Biochemist: What surface does this 66-residue minibinder cover on its target, an IS4 family transposase from Paraburkholderia?

Target: MFWLTMISRCAPQAPAEAAFTPTEIELLERIVPDLPLTAQAPPLLRNLIKVARLGGYLGRASDAPPGNTVVWRGMRRLTDIQLGYELALNRSG

Starting binder: DEEEEEAKNSIKVIIYVINFMRKADRKGYDDEEVAKLAQELFEALAMKNPDEIEKAIEKFDKMIED

Predicted starting complex, target first:
Amino acid sequence: MFWLTMISRCAPQAPAEAAFTPTEIELLERIVPDLPLTAQAPPLLRNLIKVARLGGYLGRASDAPPGNTVVWRGMRRLTDIQLGYELALNRSG
Amino acid sequence: DEEEEEAKNSIKVIIYVINFMRKADRKGYDDEEVAKLAQELFEALAMKNPDEIEKAIEKFDKMIED
């Protein structure tokens, strides 16, 4: 809950790069399709929602905003995915 | 303005929590430990006290250094 409220009220225009690396942003774009409700969201919020969705957040119109647990689980999954991506790049280079 | 200052602090906290989560995955922390520390950071921000925010950041730094 706190994540969306804080960003929406306090930093609605924050760029995704404030909190996420370019590689993380690219991976989220490739792995997590936008939902209609959030496709127009500012960049940081849009990517944070994608992280939460990796962690199990459904994003239905009736759902509460994502909490710490789903964001944490999403970050764990994203970190594992990035490791595999980087290993694949090293093998090809 | 208090609202603008809260916004700047909120972004700093969000950035720190995300960085902590990246590092915590490699250290095998429990979901409950991570969620609790994130909540403590958000609660410190709600108190509007820079000293409390710095104390919370030190907890993260100490956990990361484990």

Structural biologist: A largely helical, hydrophobic patch around the target's Trp3, Trp72 and Met75, edged with charged residues. Every structure and binding outcome here is a computer prediction, not a measurement. Changes are always in the binder, and the residues they touch are the target's.

Biochemist: The first step is Arg22Tyr with Phe42Met. Arg22 forms a salt bridge with Glu24, hydrogen-bonds to Ala19's backbone and touches Met75; Phe42 meets Phe2, Trp3 and Asn68. Up, down or flat?

Structural biologist: Predicted binding goes down, with no reliable pose. Tyrosine cannot keep the salt bridge, which may explain it.

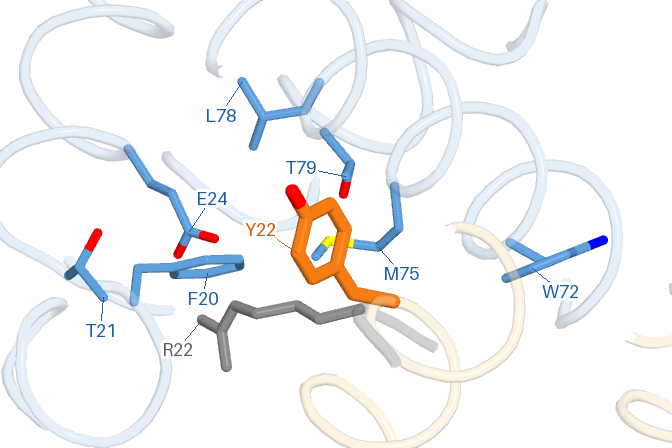
Arg22Tyr overlaid on the earlier pose near Glu24 and Met75, with the old side chain gray, the new orange and target residues blue. Throughout, dashed lines are the polar contacts of just the one model drawn; the description keeps to bonds found in a majority of the models.

Biochemist: Val17 touches Trp3, and Ala35 grazes Asn68 and Thr69. Is Val17Ile with Ala35Val neutral?

Structural biologist: No, it's predicted to help, and both stay. Ile17 keeps Trp3, while Val35 settles against Asn68, Thr69 and Trp72. Slightly larger hydrophobic groups probably fill spare room.

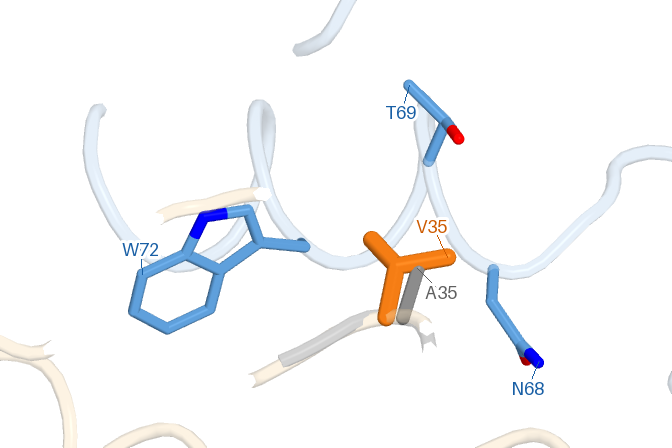
Ala35Val beside Asn68, Thr69 and Trp72.

Biochemist: Glu6 brushes Arg9 and Cys10, and Arg22 holds Glu24. Would Glu6Gln with Arg22Val hurt the grip?

Structural biologist: Yes, modelled binding weakens and the pose is uncertain. Losing the arginine's charge is again a suspect.

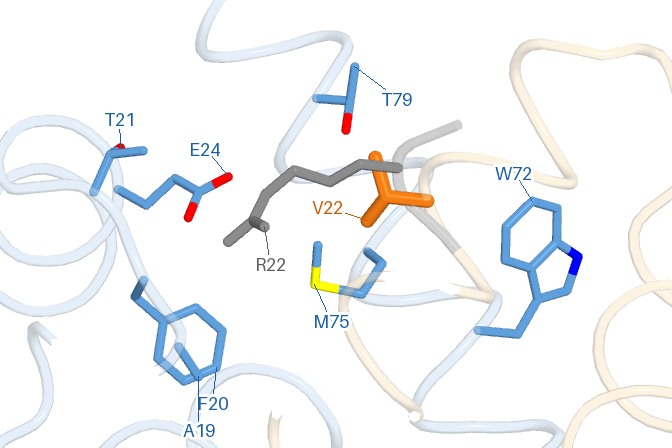
Arg22Val overlaid on the earlier pose near Ala19 and Glu24.

Biochemist: Ile14 rests on the target's Ile7, and Gln39 hydrogen-bonds to Asn68. Do Ile14Leu and Gln39Leu make the binder stickier?

Structural biologist: No, far less sticky in the prediction, with no dependable pose. Leucine branches differently from isoleucine and cannot replace glutamine's hydrogen bond; either could matter.

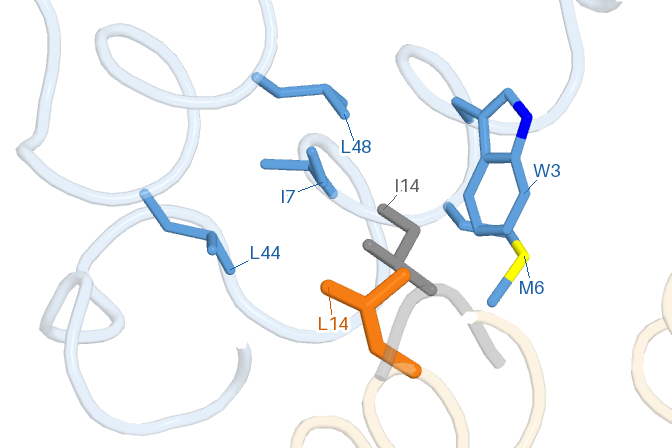
Ile14Leu near Trp3, Met6 and Ile7.

Biochemist: Do Ile14Gln and Val35Gly, at the contacts with Ile7 and Trp72 respectively, improve recognition?

Structural biologist: No, predicted recognition worsens sharply, leaving the placement unresolved. Both sacrifice hydrophobic packing, and glycine may destabilize the second helix.

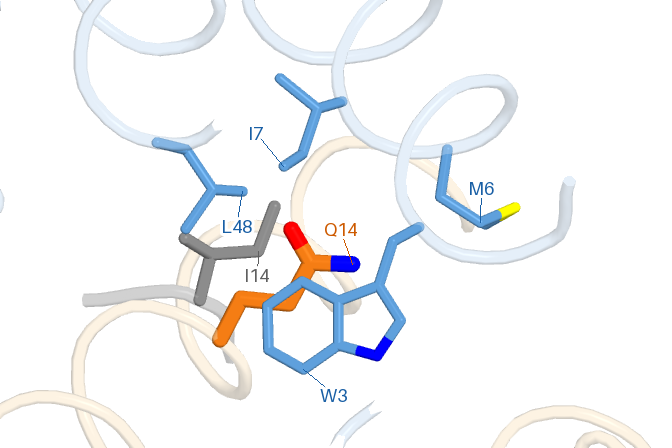
Ile14Gln near Trp3 and Ile7.

Biochemist: Asp31 hydrogen-bonds to Trp72 and pairs with Arg76; Val34 also touches Trp72. Could Asp31Gln with Val34Ile cost some grip?

Structural biologist: Yes, the computed grip loosens, without a trustworthy pose. Removing a negative charge beside the target's arginines may hurt, as may crowding Trp72.

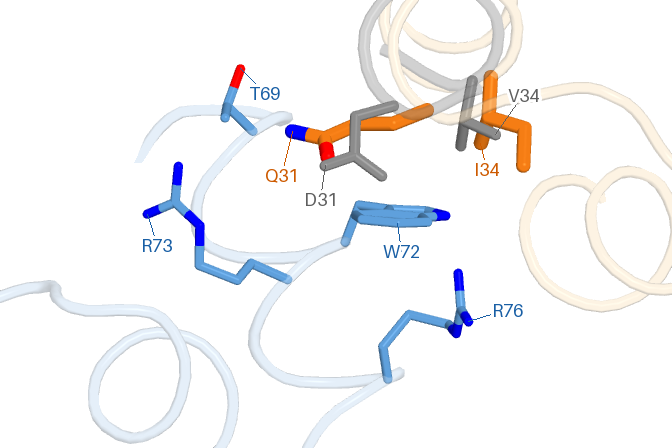
Asp31Gln and Val34Ile near Trp72, Arg73 and Arg76.

Biochemist: Ala7 touches Cys10, and Ile14 touches the target's Ile7. With Ala7Ile and Ile14Ala, is binding up, down or flat?

Structural biologist: Far down, as predicted, and no clear pose emerges. Alanine might leave a cavity, while the added isoleucine might crowd Cys10.

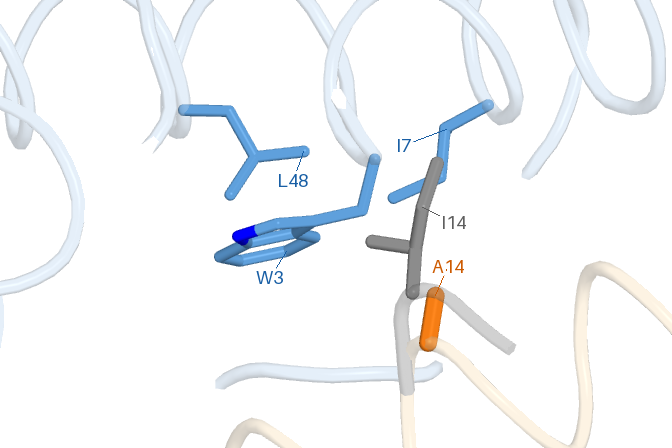
Ile14Ala near Trp3, Ile7 and Leu48.

Biochemist: Ile15 covers Ala18 and Ala19; Ile18 meets Trp3, Phe20 and Met75. Is Ile15Ala with Ile18Gln neutral?

Structural biologist: No, it's predicted to be very detrimental, with no settled pose. Shrinking one side chain and making the other polar probably undermines the hydrophobic center.

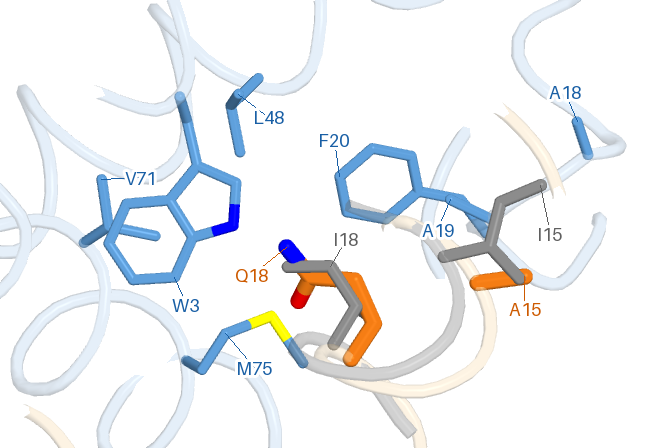
Ile18Gln and Ile15Ala near Trp3, Ala18, Ala19 and Phe20.

Biochemist: Ile14 still sits on Ile7, and Val35 on Asn68, Thr69 and Trp72. Would Ile14Met with Val35Trp hurt?

Structural biologist: Yes, expected binding weakens greatly, and the pose is unreliable. Tryptophan may be too bulky there, and flexible methionine may fit poorly.

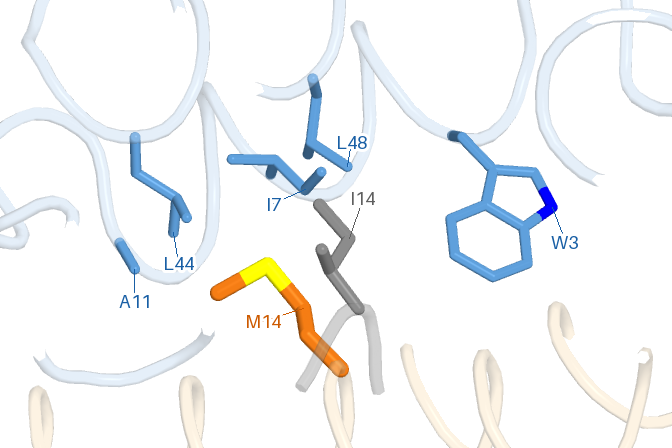
Ile14Met near Trp3, Ile7 and Leu44.

Biochemist: Does Ile14Met with Asp31Asn, altering the Ile7 contact and the Arg76 salt bridge, make it stickier?

Structural biologist: No, much less sticky in the model, again without a firm pose. Asparagine keeps aspartate's shape but lacks its charge, though methionine could equally be responsible.

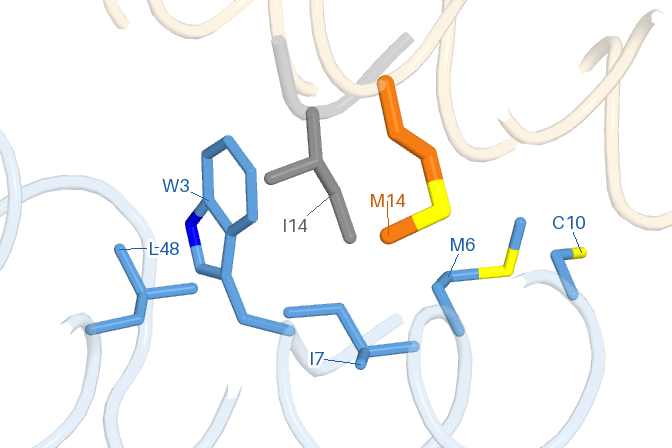
Ile14Met near Met6, Ile7 and Cys10.

Biochemist: Ile11 touches the target's Ala14, and Asp31 engages Trp72 and Arg76. Do Ile11Leu and Asp31Glu improve recognition?

Structural biologist: Yes, predicted recognition improves, and both carry forward. Leu11 meets the target's Ala11, while Glu31 lies against Trp72 and forms a salt bridge with Arg73. Keeping the charge on a longer side chain may suit this basic edge, though leucine could share the credit.

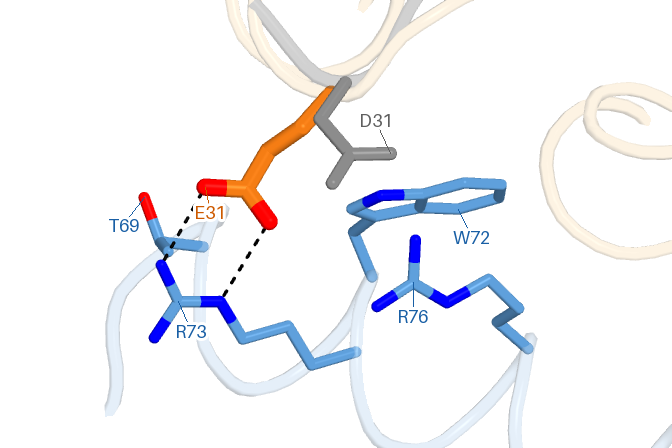
Asp31Glu beside Trp72, Arg73 and Arg76.

Biochemist: Phe42 leans on Trp3 and Asn68, while Glu58 has no lasting contact. Could Phe42Gln with Glu58Ala cost some grip?

Structural biologist: No, the modelled grip tightens, so both stay. Gln42 touches Phe2 and hydrogen-bonds to Asn68; Ala58 remains uninvolved. An amide plausibly suits Asn68 better than an aromatic ring does.

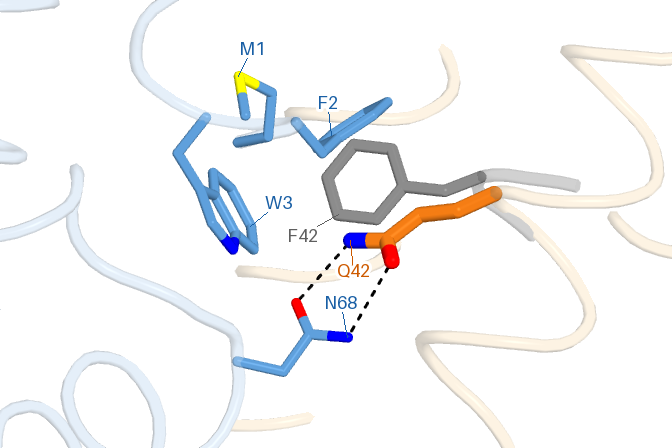
Phe42Gln beside Phe2, Trp3 and Asn68.

Biochemist: Ala38 hardly reaches Asn68. After Ala38Ile alone, up, down or flat?

Structural biologist: Predicted binding goes up, giving a new best design so far. Ile38 packs against Asn68, probably filling a gap. The first helix's contacts shift too, with Leu11 reaching Cys10 and Ala18.

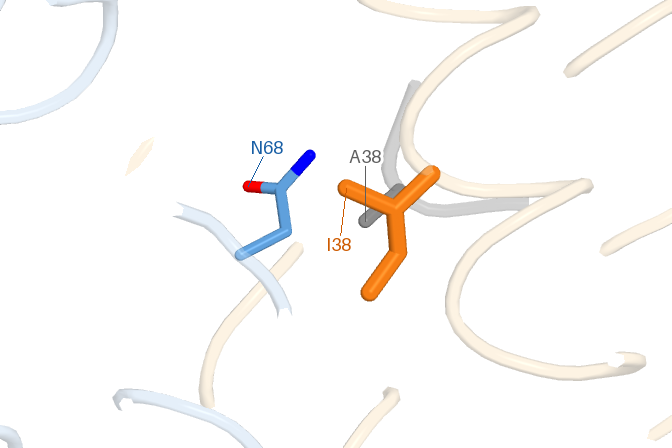
Ala38Ile beside Asn68.

Biochemist: Asp30, in a loop, has no steady partner, and Gln39 now only skims Asn68. Is Asp30Ser with Gln39Asp neutral?

Structural biologist: Yes, about neutral in the prediction, so neither is kept. Asp39 hydrogen-bonds to Asn68, but such a bond may merely replace one with water.

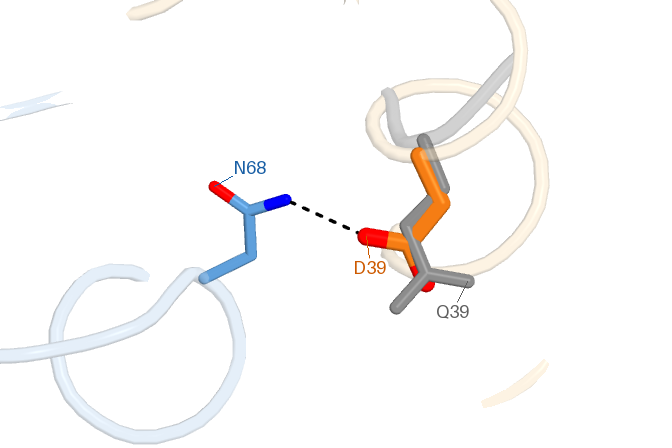
Gln39Asp beside Asn68.

Biochemist: Ile15 covers Ala18 and Ala19, and Ile38 meets Asn68. Would Ile15Gln with Ile38Tyr hurt?

Structural biologist: Yes, computed binding weakens greatly. Gln15 hydrogen-bonds to Ala18's backbone, and Tyr38 still meets Asn68. That bond may not repay the lost hydrophobic cover, or tyrosine may be too large.

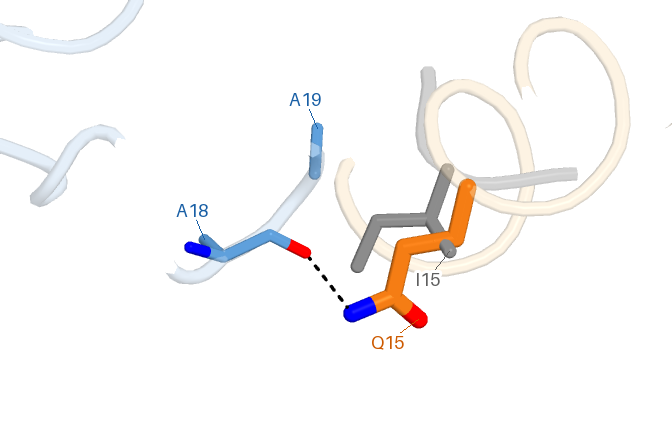
Ile15Gln beside Ala18 and Ala19.

Biochemist: Lys55, on the third helix, makes no stable contact. Does Lys55Ala make the binder stickier?

Structural biologist: No, it's predicted to be about equally sticky, and isn't kept. Ala55 is also away from the target. Ile38's contact with Asn68 drops out, so that contact alone may not explain the earlier gain.

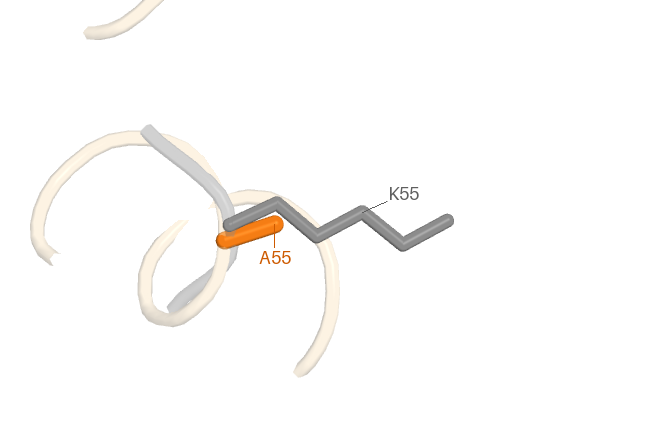
Lys55Ala, with no target residue close enough to draw.

Biochemist: Ile14 now touches Met6 and Ile7, while Gln39 skims Asn68. Do Ile14Gln and Gln39Leu improve recognition?

Structural biologist: No, modelled recognition worsens. Gln14 hydrogen-bonds to the backbone of Phe2 and Trp3, and Leu39 scarcely reaches Asn68. Burying an amide in hydrophobic surroundings may cost more than those bonds return.

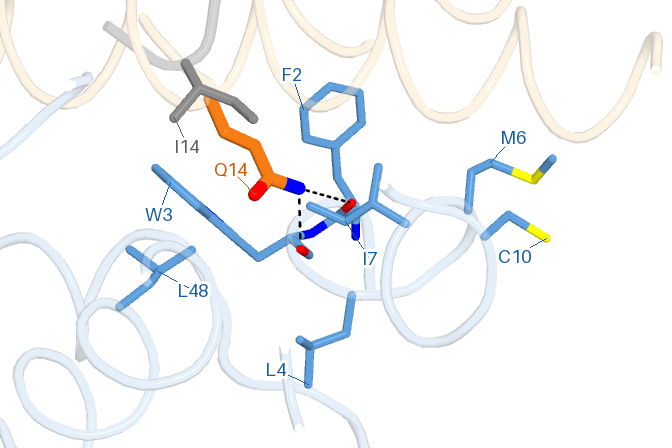
Ile14Gln among Phe2, Trp3, Met6 and Ile7.

Biochemist: Glu6 grazes Arg9, and Asp25 lies against Trp72 and Arg76. Could Glu6Lys with Asp25Ala cost some grip?

Structural biologist: No, the predicted grip stays about as before, and neither is kept. Lys6 has no steady contact, while Ala25 touches Trp72, Arg76 and Thr79. Neither acidic group appears essential.

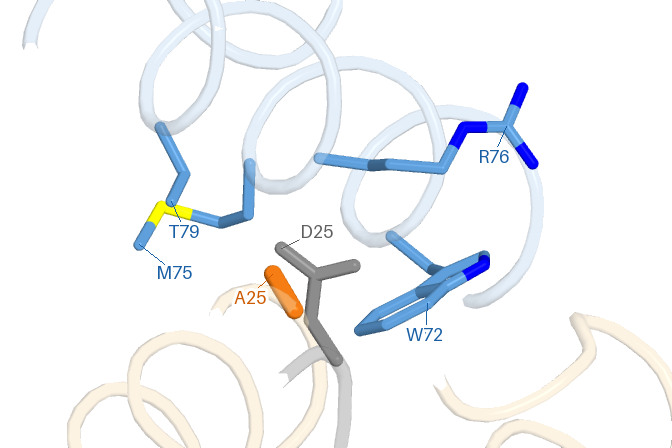
Asp25Ala beside Trp72, Arg76 and Thr79.

Biochemist: Which design is best overall?

Structural biologist: The one carrying Ile11Leu, Val17Ile, Asp31Glu, Ala35Val, Ala38Ile, Phe42Gln and Glu58Ala. Its predicted binding is far better than the starting design's, with a confidently modelled interface.

Final binder: DEEEEEAKNSLKVIIYIINFMRKADRKGYDEEEVVKLIQELQEALAMKNPDEIEKAIAKFDKMIED

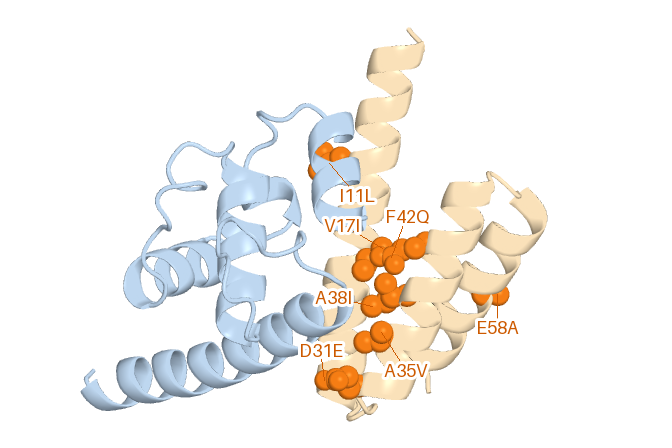
The final complex, with the target pale blue, the binder pale orange and changed side chains as orange spheres.

Biochemist: So what does this target want from a binder?

Structural biologist: The predictions favor a hydrophobic first helix, with Leu11, Ile14, Ile15, Ile17, Ile18 and Met21 covering the target's Trp3, Met6, Ile7, Ala18, Phe20 and Met75. At the edges, they favor binder Arg22 facing Glu24, and Glu31 facing Arg73. Along the second helix, they favor valine at 34 and 35 near Trp72, then isoleucine at 38 and glutamine at 42 near Asn68.

They disfavor replacing Ile14, putting small or polar residues into the hydrophobic center, removing the charge at 22 or 31, and placing large aromatics at 35 or 38. Those warnings all come from paired changes, so blame on any single residue remains an inference.